Designing a minibinder against cell division control protein 6

The target is cell division control protein 6 from Halodesulfurarchaeum formicicum, possibly just one domain of it.

Target sequence: METASLDVQRDTLNRLNKHQSMVYQIVFEQGPLNPGSIFEQYADRMDDPRTQRTVRKYLRKLTEYDLLTAEGISQTREYSVVPGAPEPE

Starting binder sequence: SPLRRSEYSVAELEELISRTEYQIGRQIRFLARFIEENRPDAGNEDVRRKARRKKRWIKALKRFLAELFEALAAAKEREAAAAQ

The predicted pose of the binder on its target:
């Protein structure tokens, strides 16, 4: 019997585009980390980076997918992967 | 905590344990590399704060792992009882 949360997490990870996957990888490696720092790492790694506004949208999407968790508000917001999150690929 | 409830099967908890052990290992290796790469700036408060945050995160993951082992023991009891 398939469990929705664990299998869904892996399926979601496998369906991310290359930009979202890079964002997930950075947070997996370096979290807890604020959105500005995440964007800096992301922009350094990508040949065709999206805007910081778009990366902040990816962070919200990844949180909606139960892959990331956020703490703090506004300018103190930091992201981590959820405990037990799948390894990035 | 959701881990003390009977929401997860033995198989699911074993998967979470495996994932969490891997996650902890990656965080420990990252912290070791971060410290080594920042040795010239070891006195910098931003560098020290980032290291402390990562250490605290690793400790939180280890606590989560301990909770998973407790939940696993309970899940094994539930599944054994259901099989009777």
């Amino acid at each position: 019997m398939e469990t929705a949360s664990l299998d869904v997490q892996r399926d979601t990870l496998n369906r991310l585009n290359k930009h979202q996957s890079m964002v997930y990888q950075i947070v997996f490696e370096q979290g807890p980390l604020n959105p500005g720092s995440i964007f800096e790492q992301y922009a350094d790694r990508m040949d065709d980076p999206r805007t910081q506004r778009t990366v902040r949208k990816y962070l919200r999407k990844l949180t909606e997918y139960d892959l990331l968790t956020a703490e703090g508000i506004s300018q103190t917001r930091e992201y981590s992967v959820v405990p037990g999150a799948p390894e990035p690929e | 905590s959701p881990l003390r409830r009977s929401e997860y099967s033995v198989a699911e908890l074993e998967e979470l344990i495996s994932r969490t052990e891997y996650q902890i290992g990656r965080q420990i290796r990252f912290l070791a590399r971060f410290i080594e790469e920042n040795r010239p700036d070891a006195g910098n408060e931003d560098v020290r704060r980032k290291a402390r945050r990562k250490k605290r995160w690793i400790k939180a993951l280890k606590r989560f792992l301990a909770e998973l082992f407790e939940a696993l023991a309970a899940a094994k009891e539930r599944e054994a009882a259901a099989a009777q």

All structures and binding changes here are computed from predicted interfaces, and none is measured.

Problem: The starting binder is the baseline. Its Arg19, in the second helix, hydrogen bonds to target Gln9 and the backbones of Leu6 and Gly84, and rests against Gly84 and Pro86. It also lies near the target's like-charged Arg10. What does Arg19Glu do?

Solution: It is predicted to weaken binding greatly, and the baseline stays. The complex can no longer be modelled with confidence. Glutamate might seem a better neighbor for target Arg10, but it is shorter and cannot donate hydrogen bonds to backbone carbonyls, which probably matters more.

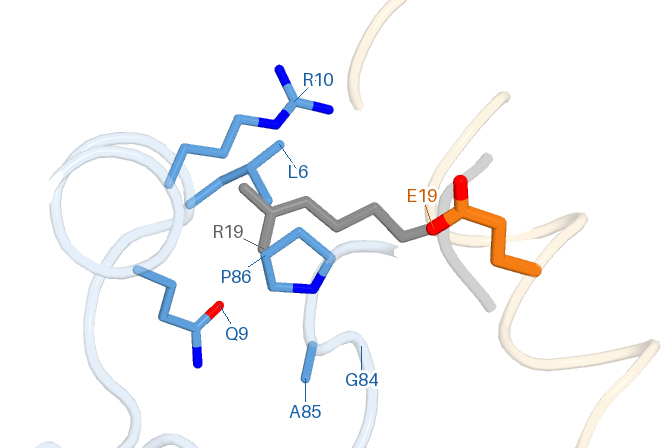
Arg19Glu beside target Leu6, Gln9, Arg10 and Gly84, with the old side chain gray, the new one orange and target residues blue. Dashes in these pictures mark polar contacts in a single prediction; a bond that most other predictions lack is treated as absent in the text.

Problem: One turn away, binder Glu15 touches target Leu6 and forms a salt bridge with Arg10, close to the like-charged Asp7. How does Glu15Asp fare?

Solution: The mutation is predicted to be deleterious and is dropped. Asp15 only grazes target Leu6 and loses the salt bridge. Nearby, binder Leu16 loses target Leu6, although binder Arg26 gains a salt bridge to target Glu87. The charge is unchanged, so the shorter reach is the likely cost.

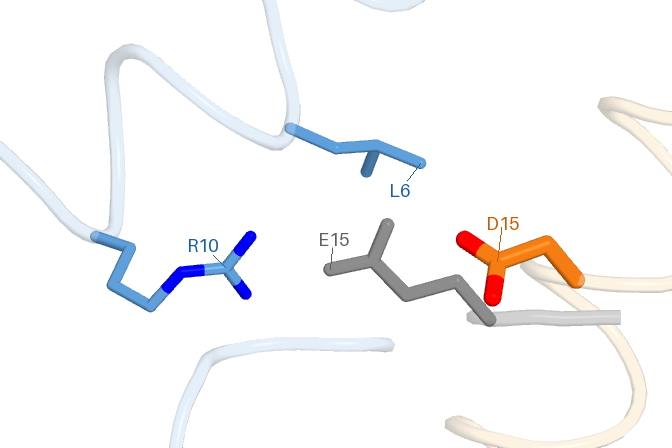
Glu15Asp with target Leu6 and Arg10.

Problem: Binder Leu16 lies against target Leu6, while binder Arg19 links that helix of the target to its Gly84 loop. What follows from Leu16Asp/Arg19His?

Solution: Predicted binding falls sharply, and neither mutation is kept. No reliable arrangement of the two proteins emerges. Aspartate puts a charge against a nonpolar side chain and histidine lacks arginine's reach, so either could be responsible.

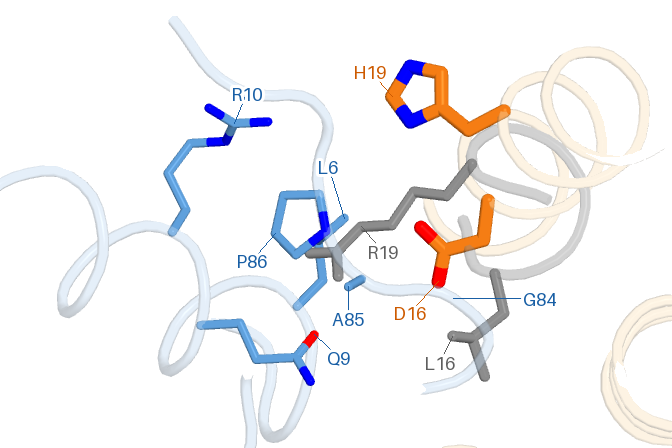
Leu16Asp/Arg19His near target Leu6, Gln9, Arg10 and Gly84.

Problem: In the binder's third helix, Leu61 sits against target Pro83. What is the effect of Leu61Arg?

Solution: This design is predicted to be strongly deleterious and is set aside. Arg61 still touches Pro83 and adds a hydrogen bond to the target's Val81 backbone, but binder Gln23 loses its bonds to the backbones of target Val82 and Gly84. Leucine's nonpolar shape probably fits the proline better while leaving those bonds undisturbed.

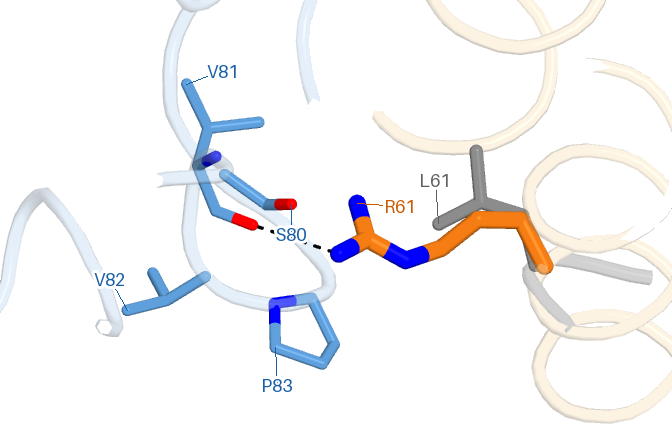
Leu61Arg with target Ser80, Val81, Val82 and Pro83.

Problem: Binder Phe30, farther along the second helix, leans on target Glu29 and Gln30. Does Phe30Tyr change anything?

Solution: It is predicted to be neutral, so the baseline keeps phenylalanine. Tyr30 holds the contact with target Gln30, though not with Glu29. These polar neighbors seem to tolerate the added hydroxyl without rewarding it.

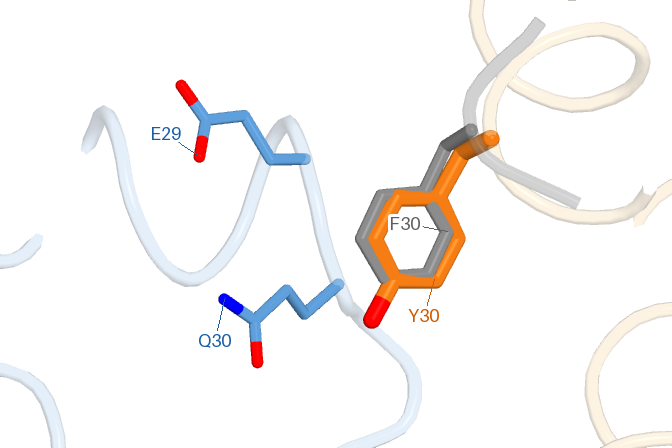
Phe30Tyr next to target Glu29 and Gln30.

Problem: Binder Lys54 hydrogen bonds to the backbones of target Glu29 and Gly31, and binder Leu61 touches target Pro83. What happens with Lys54Glu/Leu61Val?

Solution: The pair is predicted to weaken binding severely and is discarded. The binder's placement becomes uncertain. Glutamate cannot replace lysine as a donor to backbone carbonyls, and valine may fall short of the proline, but this design cannot separate the effects.

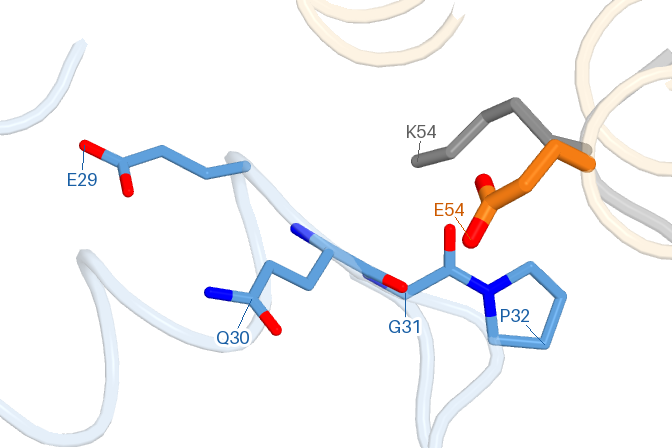
Lys54Glu, laid onto the baseline's pose, with target Glu29, Gln30, Gly31 and Pro32.

Problem: Binder Phe64, a turn beyond Leu61, also meets target Pro83. How does Phe64Leu compare with the baseline?

Solution: A large loss of binding is predicted, and Phe64 stays. The model finds no trustworthy complex. Aromatic rings stack well against proline, so being hydrophobic is probably not enough here: the size or flat face of the ring appears to count.

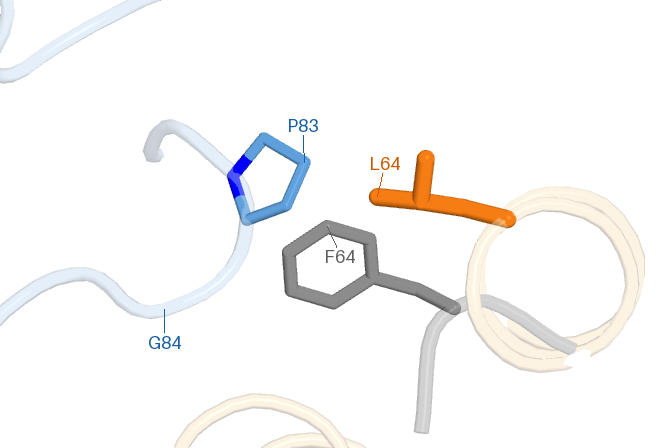
Phe64Leu beside target Pro83 and Gly84.

Problem: Binder Glu12 hydrogen bonds to target Thr3 and touches Thr3 and Leu6. In the third helix, binder Arg53 lies along target Glu78 in a salt bridge. What does Glu12Arg/Arg53Phe do?

Solution: It is predicted to be highly deleterious, leaving the baseline unchanged. There is no dependable structure to inspect. Phenylalanine cannot form the salt bridge, and Arg12 reverses a charge near the target's first helix. Either or both may explain the result.

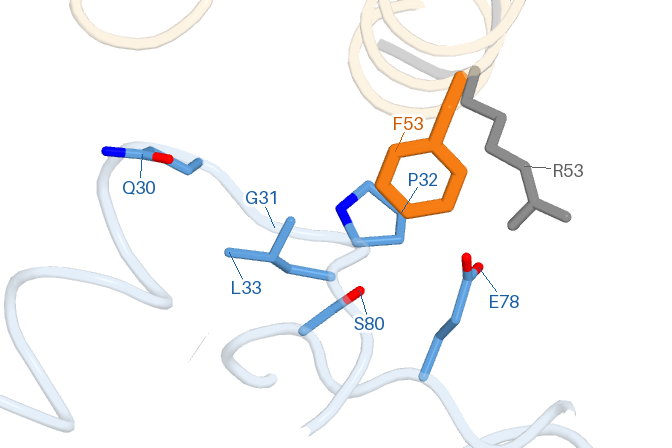
Arg53Phe, laid onto the baseline's pose, near target Pro32, Leu33, Glu78 and Ser80.

Problem: Binder Leu16 contacts target Leu6. Binder Gln23 rests on target Phe28 and hydrogen bonds to the backbones of Val82 and Gly84. What comes of Leu16Ile/Gln23Glu?

Solution: Binding is predicted to weaken greatly, and both mutations are dropped. The proteins no longer dock convincingly. Glutamate has glutamine's shape, but it loses the amide donor and would bring a charge into the middle of the interface. That is a plausible cause, though isoleucine's different branching may contribute.

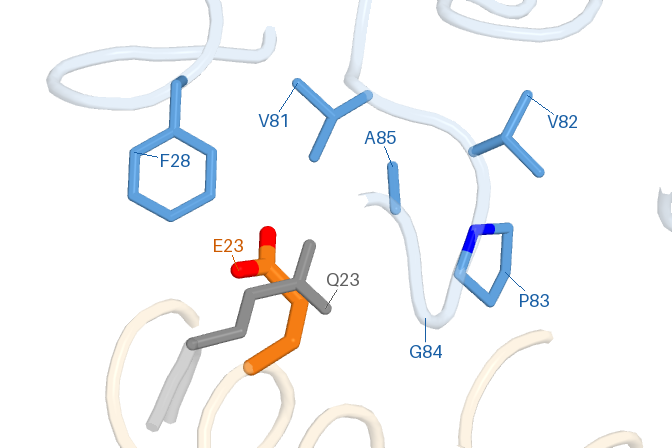
Gln23Glu among target Phe28, Val82, Pro83 and Gly84.

Problem: Binder Thr20, in the second helix, makes only glancing contact with target Gly84. What about Thr20Gln?

Solution: The prediction is strongly deleterious, so threonine remains. No credible bound structure is found, and so faint an original contact does little to explain why. Perhaps a longer side chain crowds the target loop held by binder Arg19 and Gln23.

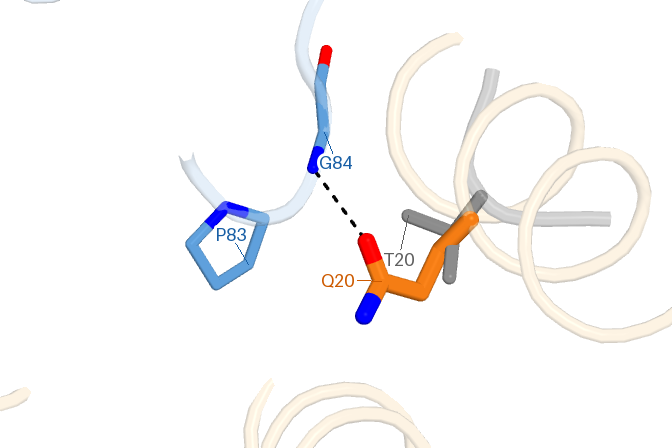
Thr20Gln facing target Pro83 and Gly84.

Problem: Binder Arg19 bonds to target Leu6, Gln9 and Gly84, while binder Tyr22 touches target Phe28 and Glu87 and hydrogen bonds to the latter. How does Arg19Tyr/Tyr22Leu fare?

Solution: The design is predicted to weaken binding and is not adopted. Tyr19 touches target Gly84 and hydrogen bonds to Arg10, but makes none of arginine's original bonds. Leu22 merely brushes target Glu87, which now pairs with binder Arg26. The new contacts apparently fail to repay the losses at the mutated positions.

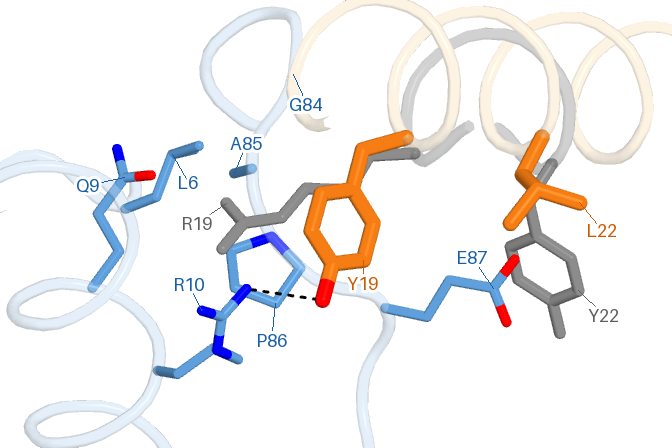
Arg19Tyr/Tyr22Leu with target Leu6, Gln9, Arg10, Gly84 and Glu87.

Problem: Binder Glu12 and Glu15 both touch target Leu6, with Glu12 bonded to target Thr3 and Glu15 paired with Arg10. What is the result of Glu12Arg/Glu15Asp?

Solution: Together they are predicted to be very deleterious, and the baseline stands. The binding mode is unresolved. Glu15Asp alone cost less on this same baseline, which suggests that Arg12 adds harm, perhaps by placing positive charge near target Arg10.

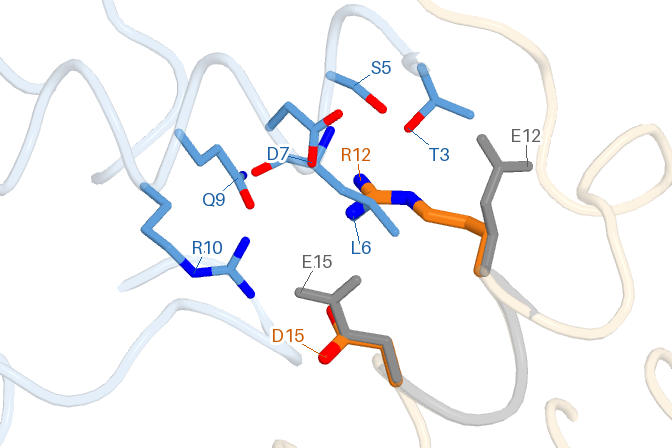
Glu12Arg/Glu15Asp, laid onto the baseline's pose, beside target Thr3, Leu6, Asp7 and Arg10.

Problem: Binder Glu15 meets target Leu6 and Arg10, and binder Leu61 meets target Pro83. What does Glu15Lys/Leu61Gln do?

Solution: A steep drop in binding is predicted, so neither is carried forward. The model cannot settle on a complex. Lysine could repel target Arg10, and glutamine offers the proline a polar partner in place of a hydrocarbon. Their shares of the loss are unknown.

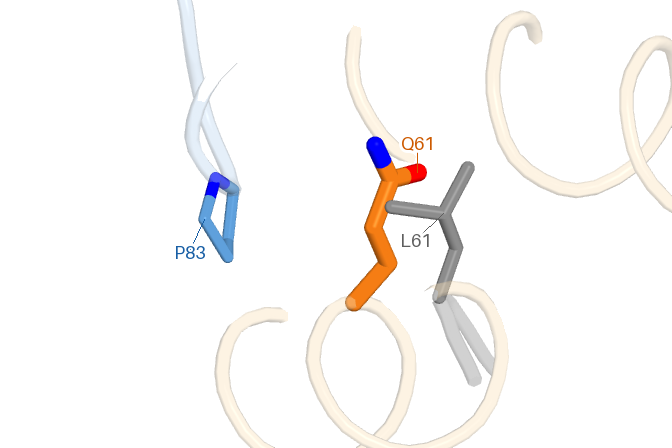
Leu61Gln beside target Pro83.

Problem: Binder Ala60, next to Leu61 in the third helix, has no consistent contact with the target. What happens with Ala60Lys?

Solution: It is predicted to be beneficial, and this design becomes the baseline. Lys60 forms a salt bridge with Glu71 on a target strand, while binder Phe30 loses contact with target Glu29. The long, positive side chain likely helps by reaching an acid that alanine could not.

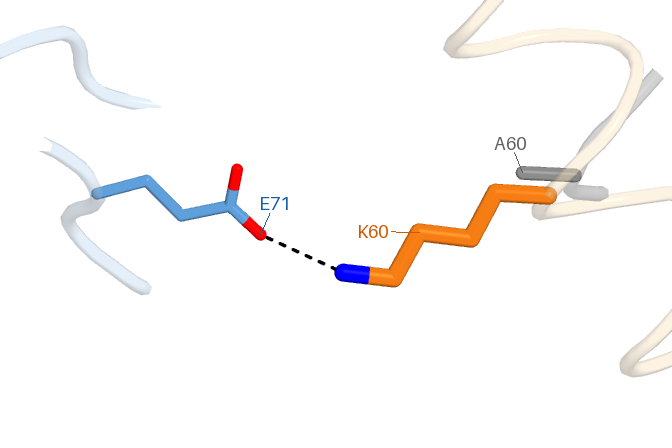
Ala60Lys with target Glu71.

Problem: In the baseline carrying Lys60, binder Glu15 touches target Leu6 without a steady salt bridge to Arg10. What does Glu15Asp do in this setting?

Solution: It is predicted to weaken binding greatly, and glutamate is retained. Asp15 still touches target Leu6, and binder Phe30 regains target Glu29, so the contacts do not explain the loss. Aspartate's lower tendency to form helices could contribute on both baselines.

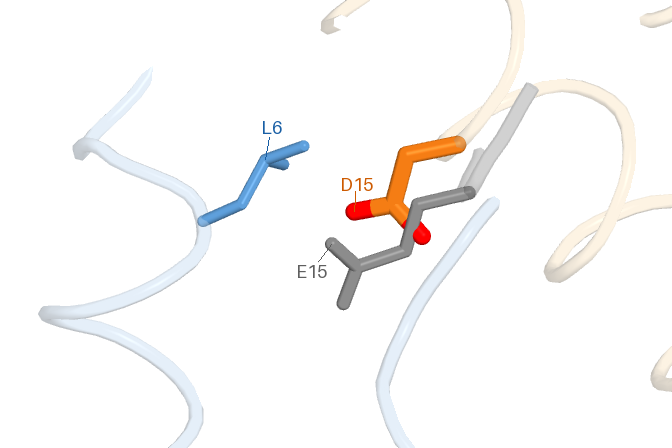
Glu15Asp against target Leu6.

Problem: Binder Arg19 still bonds to target Leu6, Gln9 and Gly84, and binder Phe30 rests on target Gln30. How does Arg19Ile/Phe30Asn turn out?

Solution: The pair is predicted to be strongly deleterious and is not kept. Ile19 touches target Leu6 and Gly84, but its side chain cannot hydrogen bond. Asn30 only skims target Glu29, Gln30 and Gly31, and binder Lys54 loses its bond to the Gly31 backbone. Losing arginine fits the earlier results, though the missing ring may matter too.

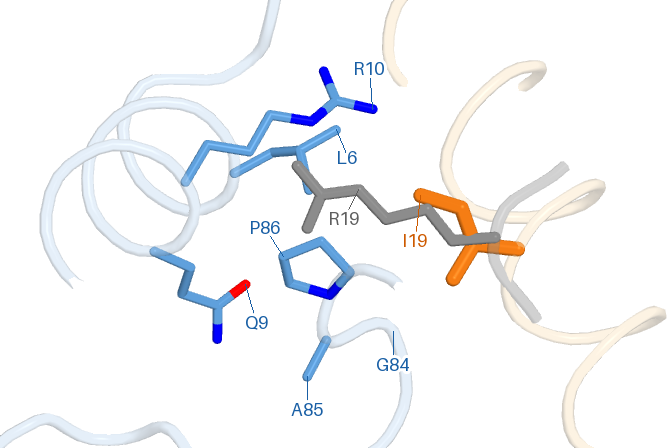
Arg19Ile near target Leu6, Gln9, Arg10 and Gly84.

Problem: Leu3, in the binder's first helix, has no lasting contact with the target. What is the effect of Leu3Tyr?

Solution: Predicted binding is about the same, and the baseline keeps leucine. Tyr3 touches target Leu6 and Gln9 and hydrogen bonds to Gln9. Why this brings no gain is unclear, although holding the end of the binder in place may offset the benefit.

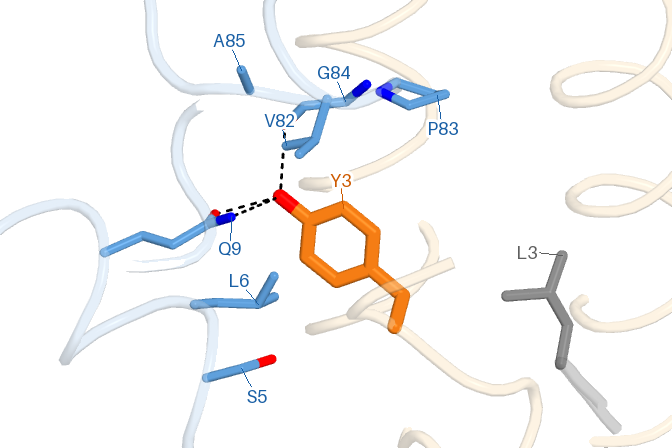
Leu3Tyr, with the old binder laid onto the new pose, near target Leu6, Gln9 and Gly84.

Problem: Binder Lys50 and Leu68 both lie in the third helix, and neither steadily contacts the target. What follows from Lys50Arg/Leu68Val?

Solution: The design is predicted to strengthen binding, and both mutations join the baseline. Arg50 lightly touches target Gln30 and Leu33, while Val68 stays out of contact. Elsewhere, binder Tyr8 gains a hydrogen bond to the target's Ala4 backbone, binder Leu16 reaches target Gly84, and target Leu6 gains binder Arg19 while losing Glu12. A small shift in how the helices sit may be responsible, but neither mutation can be credited alone.

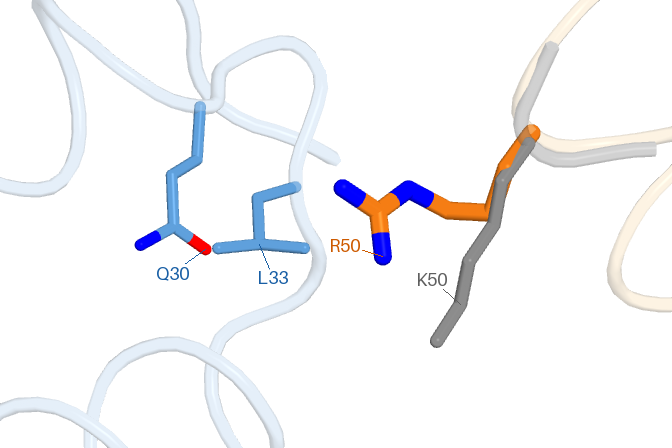
Lys50Arg beside target Gln30 and Leu33.

The best design overall carries Lys50Arg/Ala60Lys/Leu68Val. It has a confidently modelled interface and is predicted to bind far more strongly than the starting binder.

Final binder sequence: SPLRRSEYSVAELEELISRTEYQIGRQIRFLARFIEENRPDAGNEDVRRRARRKKRWIKKLKRFLAEVFEALAAAKEREAAAAQ

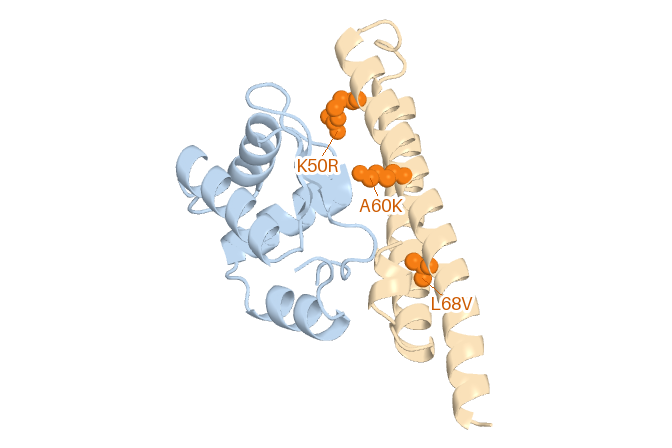
The final complex, with the target pale blue, the binder pale orange and the side chains that differ from the start as orange spheres.

The predictions favor a binder that holds the target's loop around Pro83 and Gly84 from both sides. On the second helix, that means long hydrogen-bond donors, Arg19 and Gln23, reaching the target backbone, with Thr20 left small. On the third, it means nonpolar cover for target Pro83 from Trp57, Leu61 and an aromatic Phe64. Trp57 was never varied, so its role rests on contacts alone.

Around this center, binder Tyr8, Glu15 and Leu16 meet target Leu6, with glutamate preferred to aspartate at position 15. Binder Tyr22 covers target Phe28, and either phenylalanine or tyrosine suits position 30. Positive side chains match the target's acids: binder Arg26 with Glu29, Arg53 with Glu78 and Lys60 with Glu71, the last being the only pairing tested by itself. Binder Lys54 and Gln27 add bonds to the target backbone.

The predictions argue against replacing the backbone-binding donors with acids, shrinking Phe64, putting polar side chains at position 61 or reversing the charges at positions 12 and 15, though several of these were tried only alongside another mutation. They favor reaching unused target charges while leaving the central contacts intact.